User: The target is a hemerythrin-like metal-binding protein from Maridesulfovibrio: MSSKTASGQPLHTGIGVIDSQHQTFFTILNKIRKKTLEGDSSDLSSFIEEIHLYTLYHFESEEIMMQKAGVPNLEEHKKIHQDFVEKVEELKLKCIVEDEDLVQDMTDTLESWFVNHILNIDKRDLEYVKNNS

The starting minibinder is: MSSTSVEILMRLMRLLIELMKAYIENGSPGAGKDLIKDIIEDFREQIKEVLEEEYSEEESEEVEKLKKELIELLKELKKKTSKQ

Modelled complex:
Amino acid sequence: MSSKTASGQPLHTGIGVIDSQHQTFFTILNKIRKKTLEGDSSDLSSFIEEIHLYTLYHFESEEIMMQKAGVPNLEEHKKIHQDFVEKVEELKLKCIVEDEDLVQDMTDTLESWFVNHILNIDKRDLEYVKNNS
Amino acid sequence: MSSTSVEILMRLMRLLIELMKAYIENGSPGAGKDLIKDIIEDFREQIKEVLEEEYSEEESEEVEKLKKELIELLKELKKKTSKQ
């Protein structure tokens, strides 16, 4: 099924590997959300670990790309990523007990953050990458 | 290779090692069976560069440890993913 935000707004940055990573991130979140809505707590901790590690992979991929292109705001962008990683780690610890309400709040928080980050920060800096690589 | 470039490559190697270990232990329940293959493909050129680069003597010891671990995990992952 084709994927867009609930508002129908396109999230693509125009860099295929980054756009694919964004889609994979939302796929994992959507599966977590479906499991919590269905009351299925099996393997929730493994899904939470997967999203945490995928976030680290995704941010490293963006940062390497931006560093190679000489993005002027790279250090600011990396700090935004680091602050979010710390939040994900905090949420992961809270979800160790596999409380479905906490997991639901986590998925909502992560989704909202990523949508906002892609639309407002990634598009600016990845546009620079496209124009300077 | 500058020390900054080597530091970035070592950071990448450590991250990839952790991702591969997690996949071997837990799989990819959210994204599905091909997640780690996609990650490896995304970083294919950097992995090749790391494996072929020459480093200073001090950098060489730490880099060689990471290279060996990365190579062993890549072999293990190829067995796991090719059987699926």

Where do they meet?

Advisor: On a mostly helical face of the target. The binder's first helix lies along target L53, L56, Y57, E60 and I64. The loop after it reaches target I28, F47 and E50, and its second helix meets target Q21, Y54 and Y57. All structures and changes in binding here come from computation, not experiment.

User: Taking the start as the running best, what does the binder mutation L19V do?

Advisor: The modelled interface deteriorates. In the first helix, L19 rests against target L53 and Y57, whereas the mutant has no reliable placement. Valine is shorter and less suited to helices, so it may leave that hydrophobic patch poorly filled.

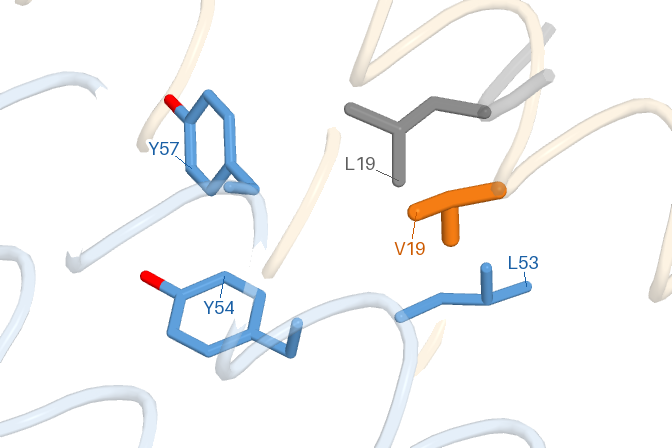
L19V near target L53, Y54 and Y57, with the old side chain gray, the new one orange and target residues blue. In every panel, a dashed line is a polar contact in that particular model; the text counts only contacts that most of the models share.

User: What about L12I+N26D+D42Q?

Advisor: This mutant deteriorates the modelled interface, and its position is uncertain. Binder L12 and N26 only graze the target, but D42, in the second helix, hydrogen-bonds to target Q21 and Y57. Losing that carboxylate could matter, though the mutations cannot be separated.

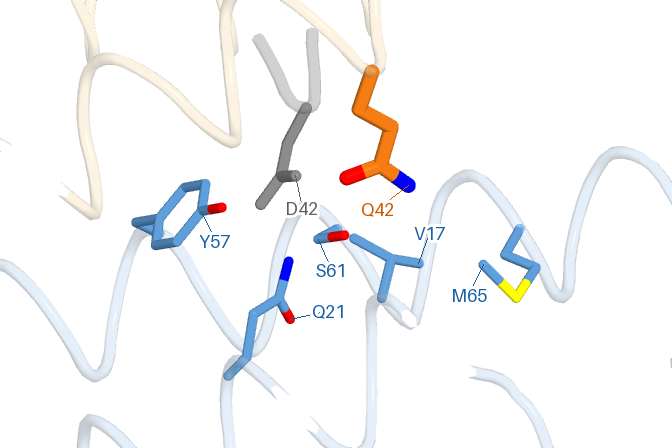
D42Q, overlaid on the earlier pose, near target Q21 and Y57.

User: And A31Y+L35N+Q46F?

Advisor: The modelled interface deteriorates, with no dependable pose. Binder A31 tucks against target I28, L35 covers target E50 and Y54, and Q46 is peripheral. Tyrosine might crowd the loop, while asparagine gives up hydrophobic cover.

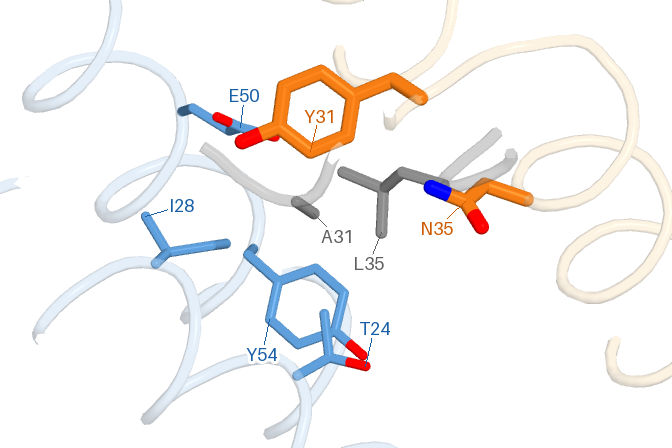
A31Y+L35N, overlaid on the earlier pose, near target I28, E50 and Y54.

User: What does N26E do alone?

Advisor: It makes the modelled interface deteriorate and leaves the docking unresolved. N26, ending the first helix, merely brushes target S46, so lost contacts explain little. Repulsion from the nearby target E49 is plausible.

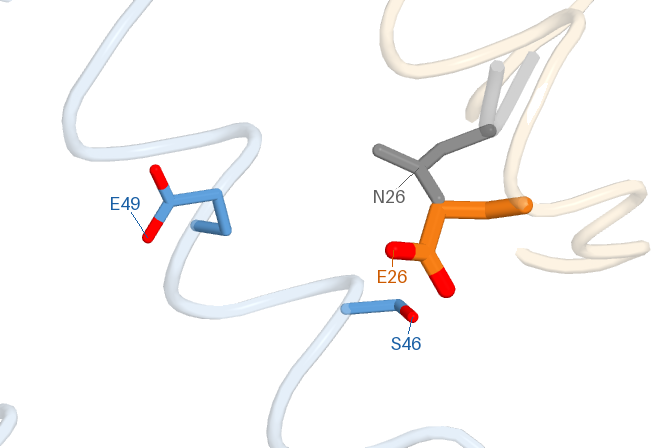
N26E near target S46 and E49.

User: How does I8V+A31V+I39V fare?

Advisor: The modelled interface deteriorates, and no trustworthy arrangement emerges. Binder I8 touches target I64, and I39 touches target Y54 and Y57. Valine trims both while adding bulk at A31 beside target I28; any of these could spoil the fit.

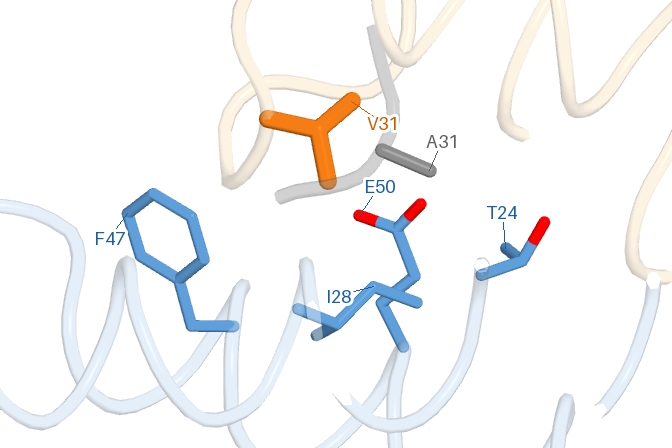
A31V near target I28, F47 and E50.

User: What happens with L19V+L35E+F43V?

Advisor: Deterioration of the modelled interface, without a settled pose. Besides shortening binder L19, this removes the F43 ring from target Y57 and puts an acid where L35 meets target E50. Poorer packing and charge repulsion may both contribute.

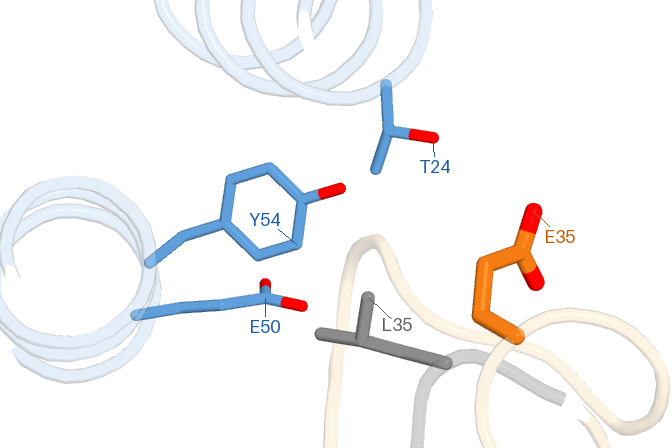
L35E, overlaid on the earlier pose, near target E50 and Y54.

User: And L15Y+A31W+G32W?

Advisor: The modelled interface deteriorates, so the start remains the running best. Binder L15 lies against target L56 and E60, A31 against target I28, and G32 skims target K31. The mutant cannot be placed reliably; adjacent tryptophans may overload the loop.

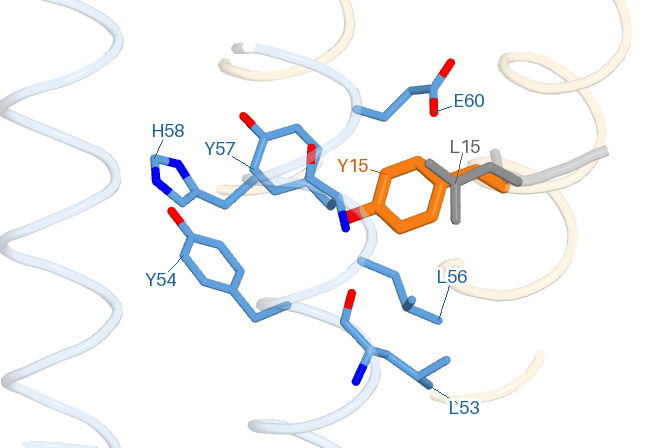
L15Y, overlaid on the earlier pose, near target L56, Y57 and E60.

User: What about L15Y+N26R+G30W?

Advisor: The modelled interface improves greatly, making this the running best. Binder G30 offers only backbone hydrogen bonds to target K31 and E50. W30 keeps them, hydrogen-bonds to target S46 and spreads across target I28, K31, I32, K35, D43, F47 and E50, apparently filling a pocket as binder P29 leaves target S46 and F47. Binder Y15 adds contact with target Y57, and R26 settles against target S46. The tryptophan is a tempting explanation, but is not isolated.

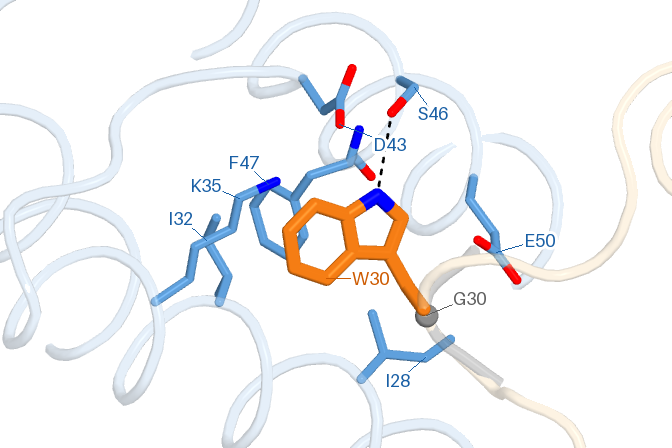
G30W among target I28, I32, K35, D43, S46, F47 and E50.

User: On that background, what does R11H do?

Advisor: The modelled interface deteriorates sharply. In the first helix, R11 forms a salt bridge with target E60. Histidine, shorter and mostly neutral, still touches E60 but loses the bridge. That pairing seems to outweigh a new one between binder E49 and target K68.

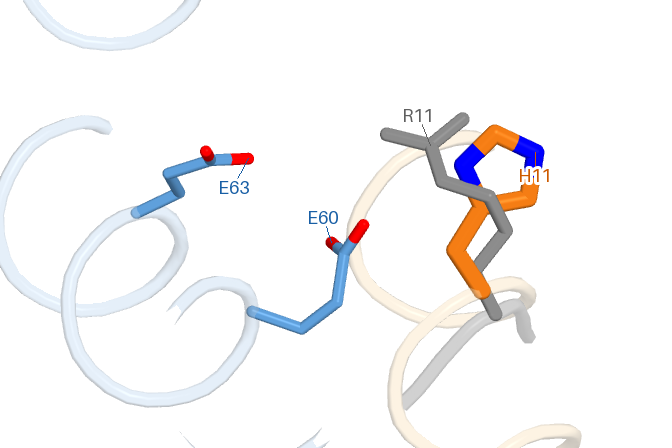
R11H near target E60 and E63.

User: And L9F+L19M+D42Q?

Advisor: A large deterioration of the modelled interface follows, with no credible pose. The mutations disturb binder L9 against target I64, L19 against target L53, Y54 and Y57, and D42's hydrogen bonds to target Q21 and Y57. No single culprit is identifiable.

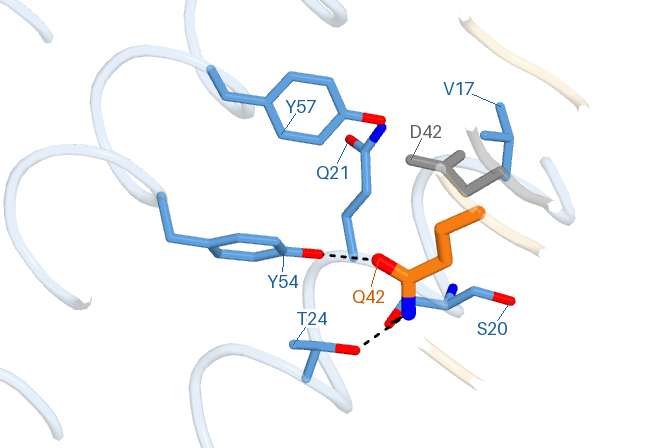
D42Q near target Q21, Y54 and Y57.

User: What about D42E?

Advisor: The modelled interface improves, and this becomes the running best. Binder D42 hydrogen-bonds to target Q21 and Y57; E42 bonds to target Y54 instead and lies against target S20 and Q21. The extra methylene probably positions the same charge better, although binder W30 loses contact with target E50.

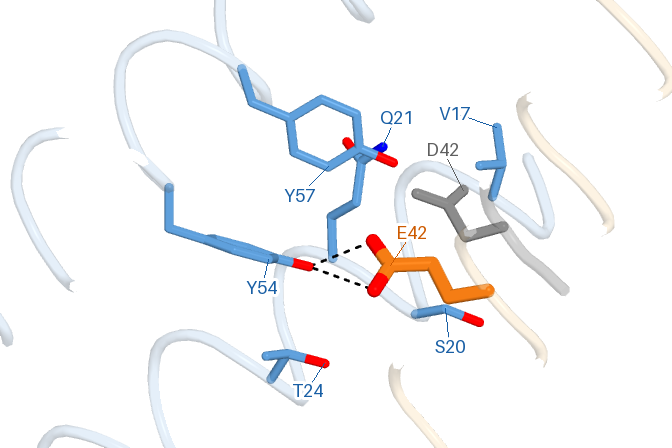
D42E near target S20, Q21, Y54 and Y57.

User: How does L12K+A22L+D38Q fare?

Advisor: The modelled interface is essentially unchanged, so the running best stands. Binder K12 keeps leucine's contacts with target Y57, E60 and S61 and hydrogen-bonds to S61. Positions 22 and 38, previously without steady partners, now engage: L22 meets target E49 and E50, and Q38 bonds to target S20. But the pose shifts, pulling binder L19 from target Y57 and L35 from target T27, which may cancel the gains.

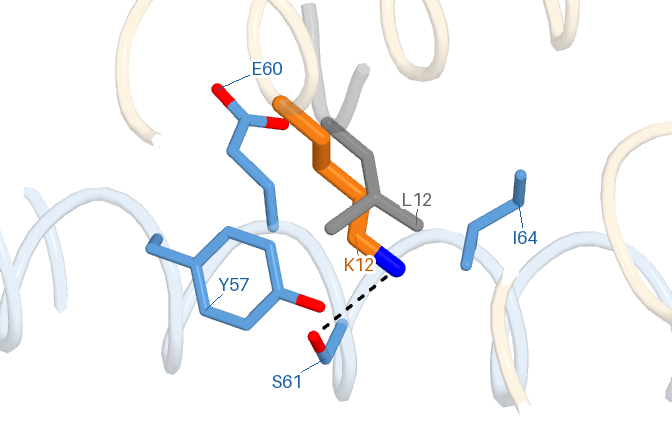
L12K near target Y57, E60, S61 and I64.

User: And L12A+L19M+Y23L?

Advisor: The modelled interface deteriorates badly, and the placement becomes unreliable. Alanine removes most of binder L12's reach toward target Y57, E60 and S61, methionine alters L19's hydrophobic fit, and leucine cannot make Y23's hydrogen bond to target E50. Each is a possible cost.

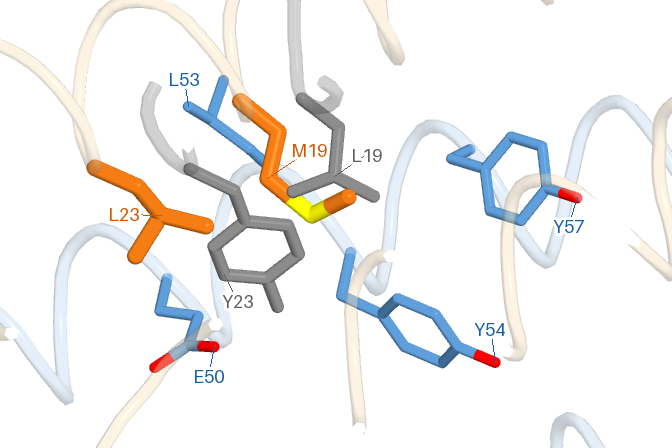
L19M+Y23L near target E50, L53, Y54 and Y57.

User: What does L19M+A31M+E49K do?

Advisor: It makes the modelled interface deteriorate steeply. Binder M19 keeps leucine's partners, target L53, Y54 and Y57, and K49 stays peripheral like E49. M31 trades alanine's backbone hydrogen bond to target K31 for contact with target I28. Binder Y23 also loses target E50, and W30 its backbone bond to target K31, suggesting a disturbed loop region. Every mutant containing L19M fares poorly, but none tests it alone.

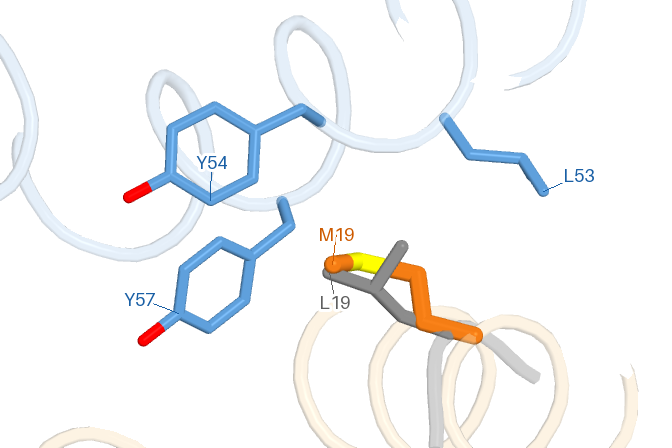
L19M near target L53, Y54 and Y57.

User: What about L16W+W30L+L35R?

Advisor: Here the modelled interface deteriorates severely. Binder W16 touches target Y57, just as leucine does. L30 keeps target F47 and gains I28 and E50, but loses tryptophan's reach to target I32, K35 and D43. R35 leaves target T27 to hydrogen-bond with target S20 and T24, while binder I8 loses target E63 and Q67. The new polar bonds may not repay the lost packing.

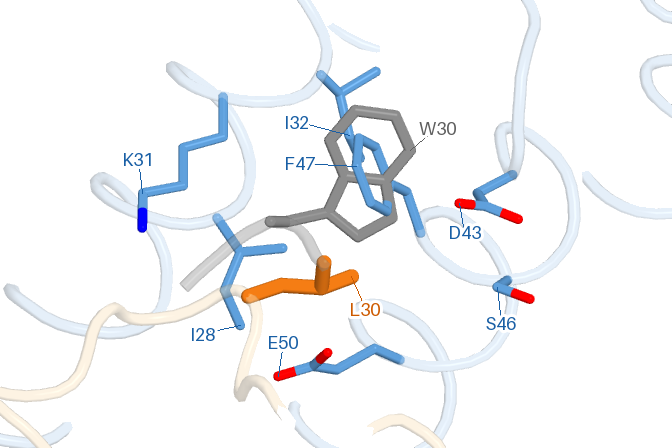
W30L among target I28, I32, D43, F47 and E50.

User: And L12K+L16Q+D38Q?

Advisor: The modelled interface improves, giving a new running best. Binder K12 retains leucine's partners and adds target I64; its long chain can pack while its charge may suit target E60. Q16 keeps leucine's contact with target Y57, and Q38 gains a hydrogen bond to target T24. Binder I8 and L9 gain contacts, while L19 trades target Y54 and Y57 for E50. Compared with L12K+A22L+D38Q, either adding Q16 or keeping A22 could make the difference.

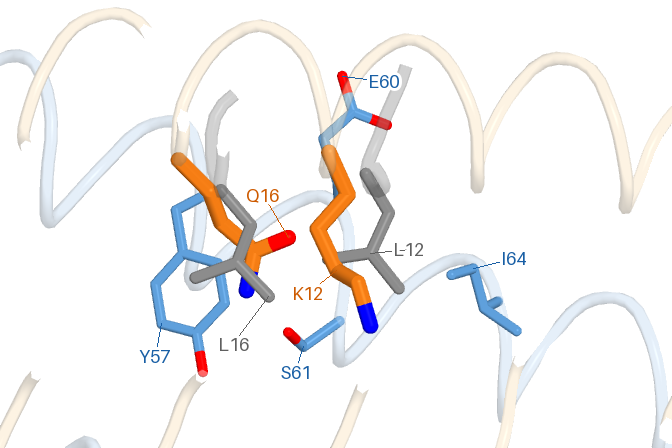
L12K+L16Q near target Y57, E60, S61 and I64.

User: What does E61A do?

Advisor: The modelled interface holds about level, and the mutation is not kept. Binder position 61 lies in the third helix, where neither side chain steadily touches the target.

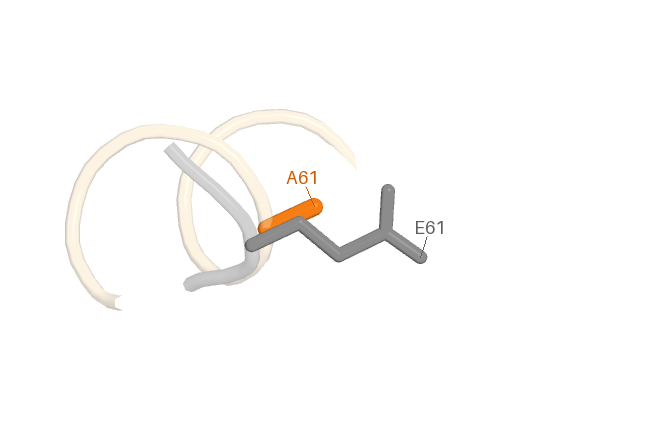
E61A, with no target residue close enough to draw.

User: Which design is best overall?

Advisor: The one carrying L12K+L15Y+L16Q+N26R+G30W+D38Q+D42E. Its modelled interface is confidently placed and greatly improved over the start.

Its sequence is: MSSTSVEILMRKMRYQIELMKAYIERGSPWAGKDLIKQIIEEFREQIKEVLEEEYSEEESEEVEKLKKELIELLKELKKKTSKQ

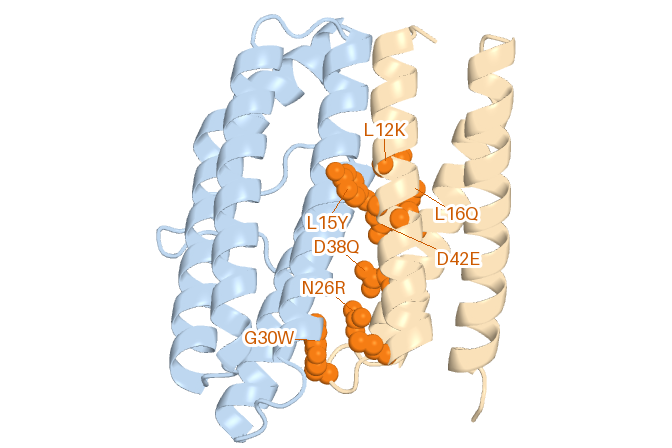
The final complex, target pale blue and binder pale orange, with side chains that differ from the start as orange spheres.

User: What does this target want from a binder?

Advisor: The predictions favor a large aromatic at binder position 30, lying among target I32, K35, D43 and F47, and positive charge facing the target's acids: binder R11 pairs with E60 and R26 with E49. Along the first helix, they favor I8 against target I64, a long side chain at 12, Y15 over target L56 and Y57, leucine at 19 against target L53, and Y23 bonding to target E50.

In the second helix, they favor glutamate at 42, which ends up bonding to target Y54 and Y57, with hydrophobic L35, I39 and F43 nearby and Q38 reaching target T24.

They disfavor histidine at 11, valine at 19 and glutamate at 26. Mutants that enlarge A31 or put methionine at 19 also fare poorly, though always alongside other mutations. Of the retained mutations, only D42E shows its predicted benefit alone.